# Minibinder design against pyrophosphatase PpaX

The target is pyrophosphatase PpaX from Bacillota.

Target sequence: MVKVLLFDLDGTLLPMDTEKFVNHYIKELAPRVSHILDPQVFVKALLTGTDAMMKNLEPNKTNAQVFEDTFLPLVSLQKEEIWPALDEFYEKVFPTFSHLSSPTPLAKKLVEEALNQGFRLAVATNPVFPKAAIYHRLKWAGIDDIPFEIVTVYEEISFTKPHKEYYLEIANRLGVEPNECIMIGNDKQEDMSASSIGMKTFLVEGHVIDRGQPQFRVDEQGTLEQLYEKVKNRQGLFS

Starting binder sequence: SEEDFKELLLEIIELVLSDDDDIDLVKKFLENNPEITEENQQELYDKLDDDSAEAVRALFKFFHRLRSFRSR

Structure prediction before any mutation:
Amino acid sequence: MVKVLLFDLDGTLLPMDTEKFVNHYIKELAPRVSHILDPQVFVKALLTGTDAMMKNLEPNKTNAQVFEDTFLPLVSLQKEEIWPALDEFYEKVFPTFSHLSSPTPLAKKLVEEALNQGFRLAVATNPVFPKAAIYHRLKWAGIDDIPFEIVTVYEEISFTKPHKEYYLEIANRLGVEPNECIMIGNDKQEDMSASSIGMKTFLVEGHVIDRGQPQFRVDEQGTLEQLYEKVKNRQGLFS
Amino acid sequence: SEEDFKELLLEIIELVLSDDDDIDLVKKFLENNPEITEENQQELYDKLDDDSAEAVRALFKFFHRLRSFRSR
């Protein structure tokens, strides 16, 4: 019996153009630390640290620890020398990026209905951003007041999509078996890879990402509105 | 589109590189190469100074992964 719904955020509950978003993010962030270090050094270190998080399979480090262990030596700084500028950026500048997203009122309708039906909820986004950045995006989606049991933030999670270790960590923290979870997302690889450990999978249509390989099981699919109706009526995977 | 992708790359390259000759080399590379491959990237890196080559390599790797992430 399914107990928990895992929701992807970007492209599922919060539509956005990821390339434009990341481009804008780098362009706004790099100048704000240019008084501390050369933008060339900063951007290289930022991207290298991000790559390290995405490849890491060490279970005893959070993604934030992996990032810091890679990033800080590359910039030859102590954390205290740059983190205040990064914290201010996430607090004051990052919220202004909301214009790069396209929120839908269906997001709140869906998650509220899932709660009304008795499902437990988690946000299972790719955890490569600080907590502040993810919570701003929850606010843009209109779901920051929803009692999600887990929101995957890089300060707390050790793995990234599509690694099976990422999905195993989430199930373990929730105290459930993988087959008691439905992963709901739009990416045939990143999100549907949850099936590799026995999670049920729902592919949200409209903005499907299909990278060709590898192929993963999709148990059901539909638009966000069709998903809402299935949850409301306890149909299919939600019965 | 490929043109949109190259525009995004150029905006970041102009931000992170300070050497106008290296910026011009990257601009010409993007104009002259419809596809960015490992082979033609190495020819570009050989012409850039070491620090610029490292930065450009990181950017190309990151944005290519962002675009074709999950499929390659």

All structures and outcomes here are model predictions, so experiments might show different effects on binding.

## Helix 4 and the binder's loops

Trial 1 makes Phe62His and Leu66Met in the binder's helix 4, and the modelled interface deteriorates. Phe62 lies against the target's Val22, Leu47 and Thr50, whereas histidine keeps only Leu47. Met66 retains target Val22 and trades Thr18 for Glu19, and the binder shifts. A polar ring probably suits this largely nonpolar patch less well, though neither change is tested alone.

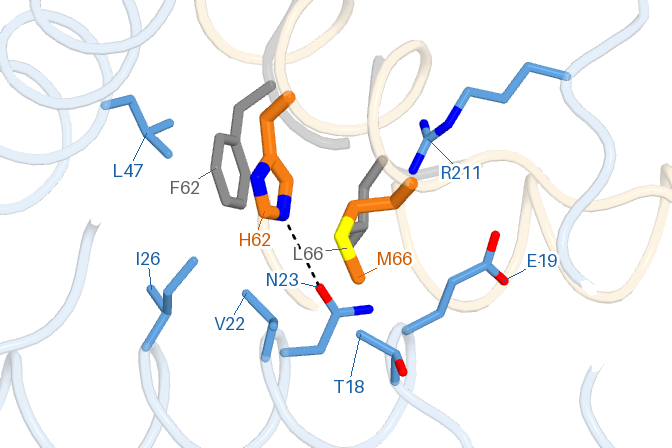
Phe62His and Leu66Met near target Val22 and Leu47, with old side chains gray, new ones orange and target residues blue. Here and below, any dashes link polar atoms that lie close in one sampled model; some don't hold up in repeat predictions, and the text doesn't count them.

Trial 2 pairs the loop changes Leu17Asn and Phe69Leu, and ranks worse than the parent sequence, still the starting design. Position 17 only grazes the target's Gln40 before and after, and Leu69 rests on target Arg211 as phenylalanine does. These contacts leave the decline unexplained.

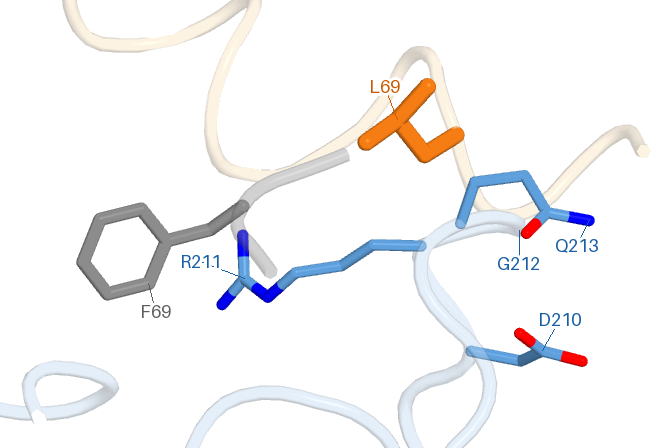
Phe69Leu near target Asp210 and Arg211, with the old binder laid onto the new pose.

With Leu8Asn and Leu17Val, trial 3 ranks about level with the parent sequence. In helix 1, Asn8 stays against the target's Asn23, losing a backbone hydrogen bond to it but gaining a hydrogen bond to target Lys27. Val17 still only brushes target Gln40. The polar surroundings of position 8 appear to accommodate an amide.

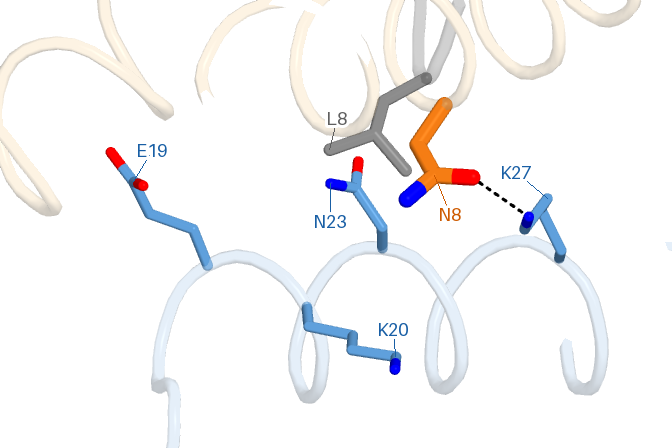
Leu8Asn beside target Asn23 and Lys27.

Trial 4 tests Leu17Val alone, and the ranking is essentially unchanged. Val17 forms a backbone hydrogen bond to the target's Gln40, and binder Ser68 settles against target Arg211, without evident benefit. The parent sequence stays.

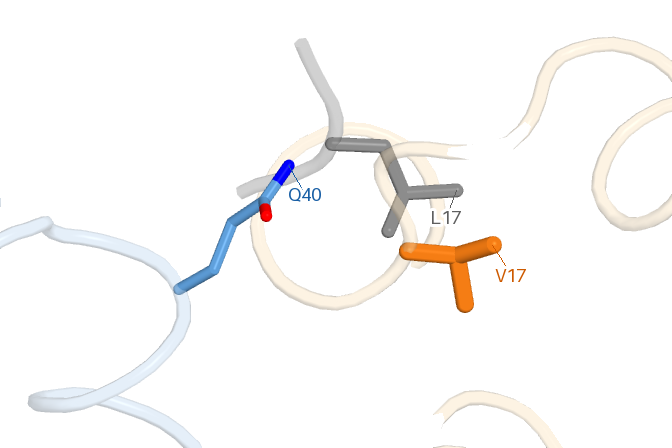
Leu17Val beside target Gln40.

Trial 5 combines Leu66Arg, Arg67Ser, Phe69Leu and Arg70Glu, and the modelled interface deteriorates. Arg66 hardly reaches the target's Val22, Ser67 loses arginine's packing on target Glu19, and Leu69 only skims target Glu190 and Arg211. Position 70 has no lasting contact either way. The binder shifts, plausibly because the end of helix 4 is less well anchored.

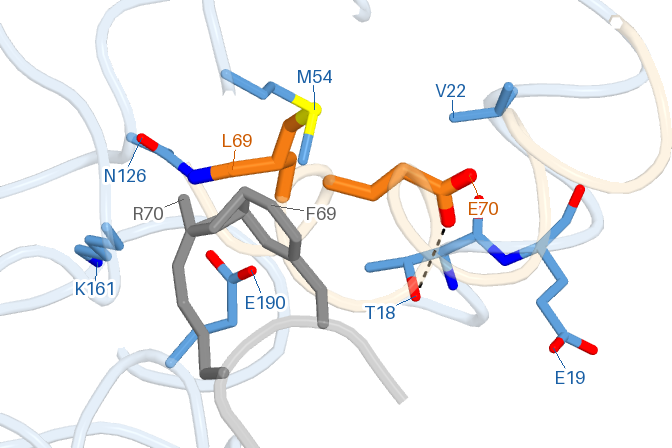
Phe69Leu and Arg70Glu with target residues including Glu19, Val22 and Glu190, the old binder laid onto the new pose.

## Helices 1 and 4 and the C-terminal tail

Trial 6, with Glu11Gln, Ile12Leu, Arg65Met and Arg70Lys, ranks worse. Gln11 replaces a salt bridge to the target's Lys27 with a hydrogen bond, and Leu12 keeps target Ile26 but loses Lys27. Met65 gives up the salt bridge to target Asp51, contacting Met54 and Arg211 instead, while Lys70 stays clear of the target. The lost charge pairs are a likely cost.

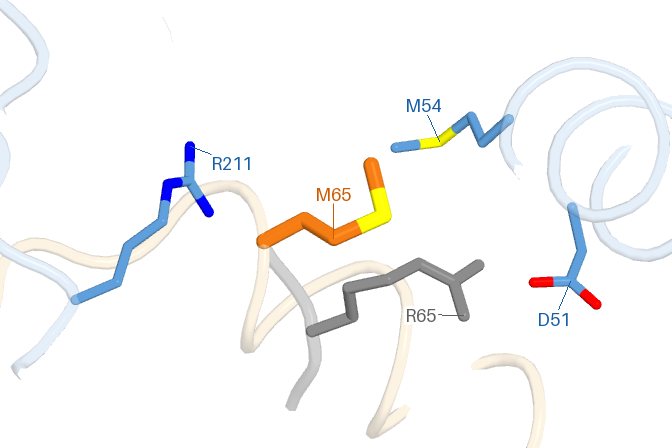
Arg65Met among target Asp51, Met54 and Arg211.

Trial 7 introduces Leu15Asn and Phe63Asp and ranks far worse. In the parent sequence, Leu15 sits on the target's Ala30 and Phe63 on its Val22. The variant has no reliable bound model, so its contacts are unknown. Burying polar or charged groups against these nonpolar residues would be expected to weaken binding.

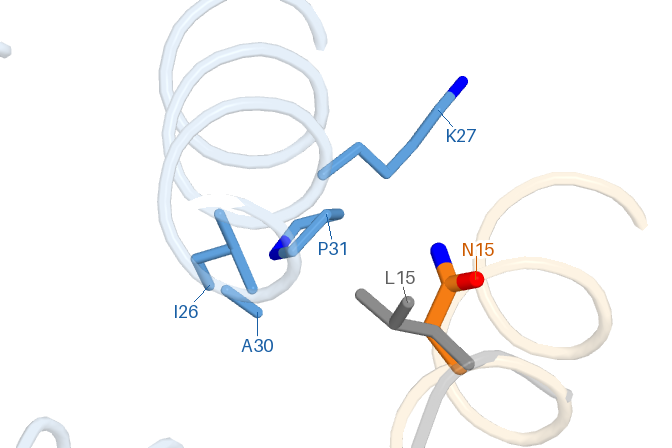
Leu15Asn near target Ala30 and Pro31, with the variant laid onto the earlier design's pose.

Under Ile12Trp and Leu66His, in trial 8, the modelled interface deteriorates. Ile12 touches the target's Ile26 and Lys27, while tryptophan spreads over Val22, Asn23, Ile26 and Leu47 and hydrogen-bonds to Asn23. His66, however, loses leucine's packing on target Thr18 and Val22, and binder Ala58 and Arg67 lose theirs too. Either the bulky indole or the polar histidine could disturb the fit.

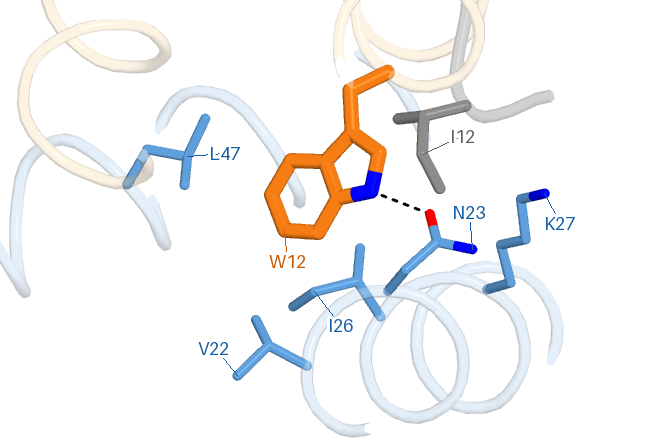
Ile12Trp among target Val22, Asn23, Ile26, Lys27 and Leu47.

Trial 9 makes Val16Glu and Arg65Glu, and the modelled interface deteriorates sharply. No dependable pose emerges. The parent sequence suggests why: one carboxylate replaces the valine resting on the target's nonpolar Val43, and the other would turn a salt bridge with target Asp51 into repulsion.

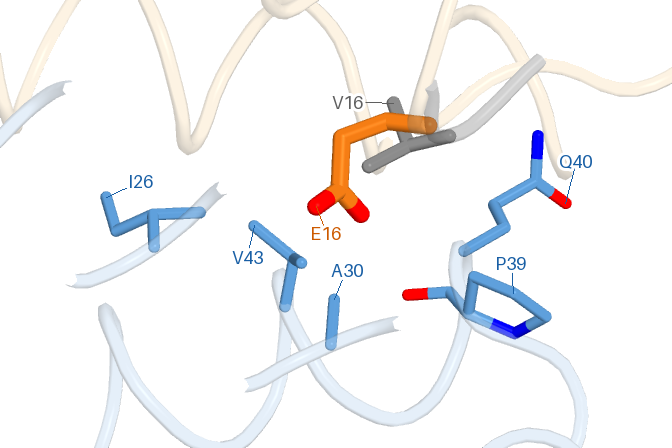
Val16Glu near target Pro39, Gln40 and Val43, with the variant laid onto the earlier design's pose.

Ser71Phe, in trial 10, leaves the ranking much as it was. Neither side chain holds a steady contact with the target, although the binder shifts and its Ala58 leaves target Leu47. An aromatic ring on this tail seems to add little, and the change is not kept.

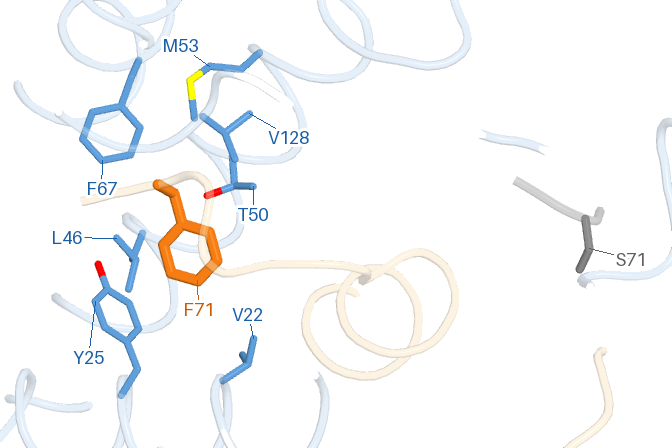
Ser71Phe with target residues including Val22, Tyr25 and Thr50, the old binder laid onto the new pose.

Trial 11 brings together Leu15Val and Leu66Met, and the modelled interface improves greatly. Val15 rests on the target's Pro31 rather than Ala30, and Met66 preserves the packing on target Thr18 and Val22. Binder Ala58 and Leu59 also reach target Lys44 and Val43, respectively. Shorter but still nonpolar, valine may let the helices seat more closely, though the credit cannot be divided. Met66 also appears in trial 1, so it does not guarantee a gain. This variant becomes the parent sequence.

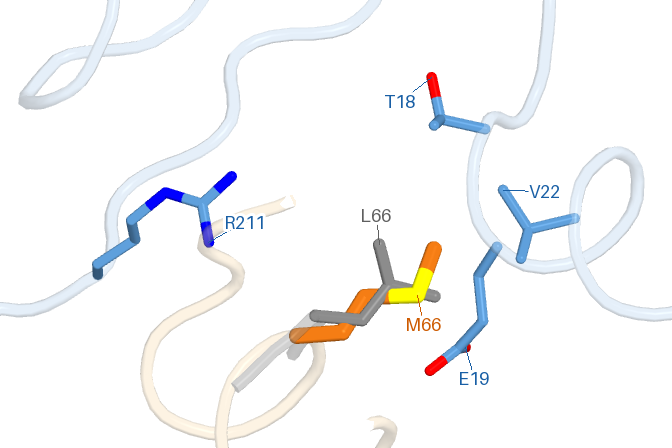
Leu66Met beside target Thr18, Glu19 and Val22.

## Around the target's Gln40

Trial 12 adds Ser52Ala and Ala55Val in helix 4 and ranks better. Ala52 gives up serine's hydrogen bond to the target's Gln40, but Val55 extends alanine's contact with Gln40 to target Val43 and Lys44, probably filling spare room. Binder Ser18 gains a hydrogen bond to target Asp38, while the new contacts of binder Ala58 and Leu59 lapse. Both changes carry forward.

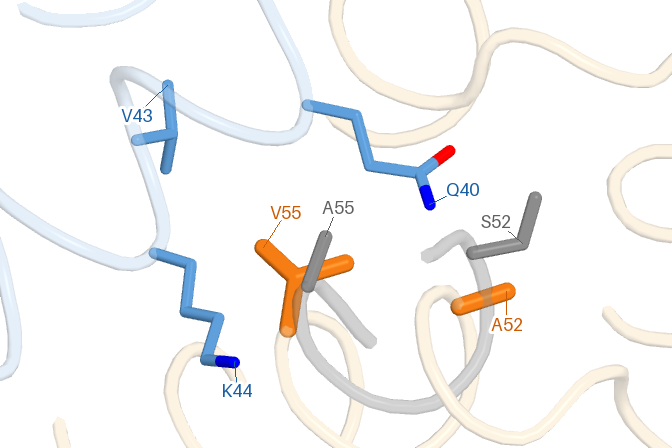
Ala55Val and Ser52Ala beside target Gln40, Val43 and Lys44.

Trial 13 makes Leu8Asp, Ala52Leu, Glu54Pro and Leu59Met, and ranks far worse. Asp8 puts a negative charge close to the target's Glu19. Pro54 loses the salt bridge to target Lys44 and may distort helix 4. Leu52 packs against target Gln40 and Met59 keeps target Leu47, but binder Val16 and Ser18 lose hydrogen bonds. The repulsion and the proline are the likeliest causes.

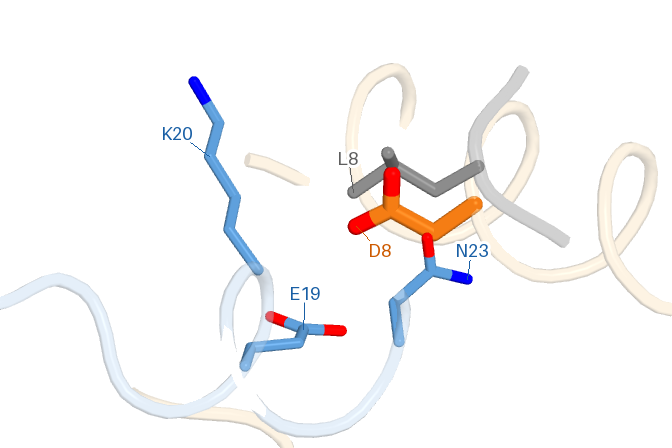
Leu8Asp near target Glu19, Lys20 and Asn23.

In trial 14, the binder's Asp51Lys improves the modelled interface. Aspartate scarcely meets the target's Gln40, whereas the longer lysine lies against target Val41. Its positive charge may also suit the nearby target Asp38. The gain comes despite lost hydrogen bonds from binder Val16 and Ser18, and Lys51 joins the parent sequence.

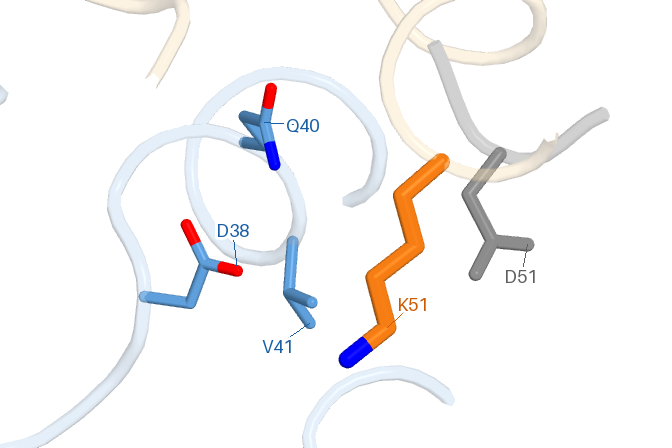
Binder Asp51Lys near target Asp38, Gln40 and Val41.

## The polar margins of the interface

Trial 15 combines Phe5Leu, Leu8Asn, Leu17Val and Ser68Gly, and ranks better. Asn8 keeps its hold on the target's Asn23 and hydrogen-bonds to target Glu19 in place of packing on Glu19 and Lys20. Leu5, Val17 and Gly68 make only glancing contacts. Binder Arg67 gains a salt bridge to target Glu19, Val16 reaches Pro39 and Ser18 hydrogen-bonds to Gln40, while binder Phe69 detaches. Leu8Asn and Leu17Val bring no gain in trial 3, so the benefit may depend on the other changes or the newer parent sequence. All four are kept.

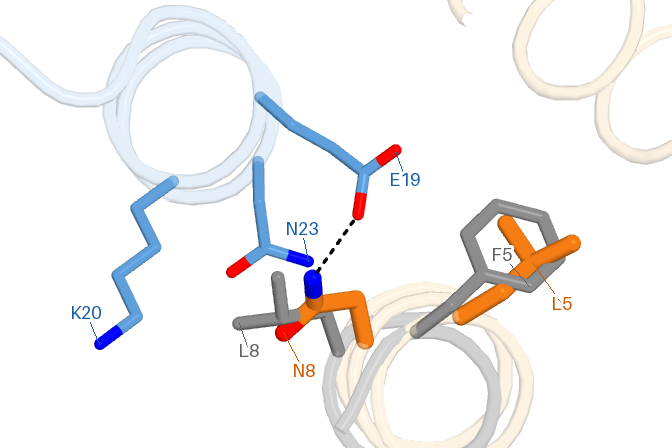
Leu8Asn and Phe5Leu near target Glu19, Lys20 and Asn23.

With Glu54Asp, trial 16 ranks about the same. The shorter acid maintains the salt bridge to the target's Lys44, suggesting that charge matters more than length here. The parent sequence retains Glu54.

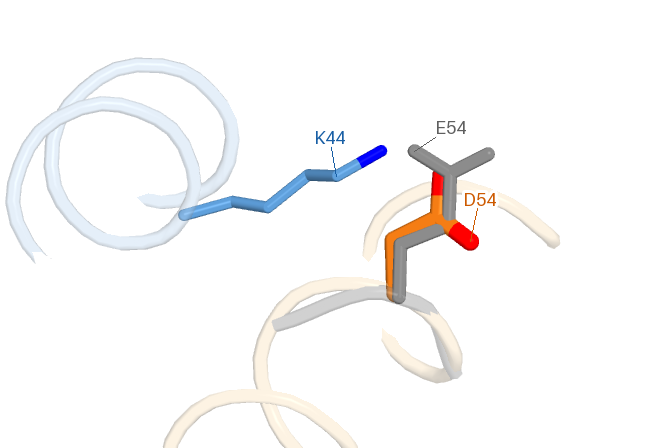
Glu54Asp beside target Lys44.

## What PpaX wants from a binder

The best design is that of trial 15. It ranks far better than the start, and its interface is predicted with confidence.

Final binder sequence: SEEDLKENLLEIIEVVVSDDDDIDLVKKFLENNPEITEENQQELYDKLDDKAAEVVRALFKFFHRMRGFRSR

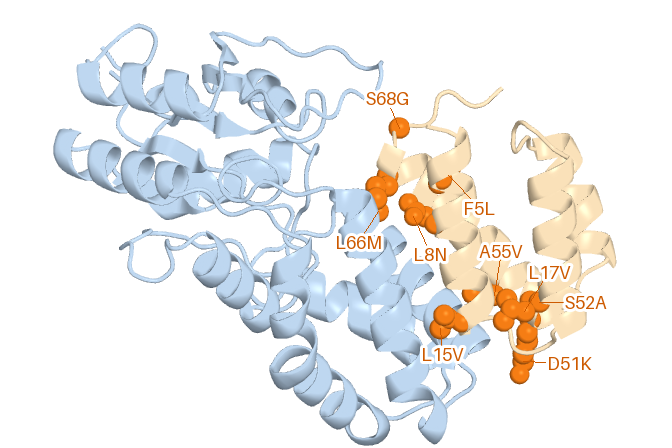
The final complex, with the target pale blue, the binder pale orange and side chains that differ from the start as orange spheres.

The predictions favor a nonpolar center on helices 1 and 4. Binder Ile12, Val15 and Val16 cover the target's Ile26, Pro31 and Val43. Binder Val55, Ala58 and Leu59 lie along target Val43, Lys44 and Leu47, while aromatic Phe62 and Phe63 and flexible Met66 surround target Val22.

Around this center, the favored design matches charges: binder Glu11 with target Lys27, Lys51 with Asp38, an acid at 54 with Lys44, Lys61 and Arg65 with Asp51, and Arg67 with Glu19. A neutral amide at binder position 8 fits beside target Glu19 and Asn23.

The predictions argue against polar or charged residues at binder positions 15, 16, 62, 63 and 66, acids at 8 and 65, and proline at 54. Tryptophan at 12 and leucine at 69 also appear only in variants that rank worse. Each of these cautions is an inference from changes made in combination.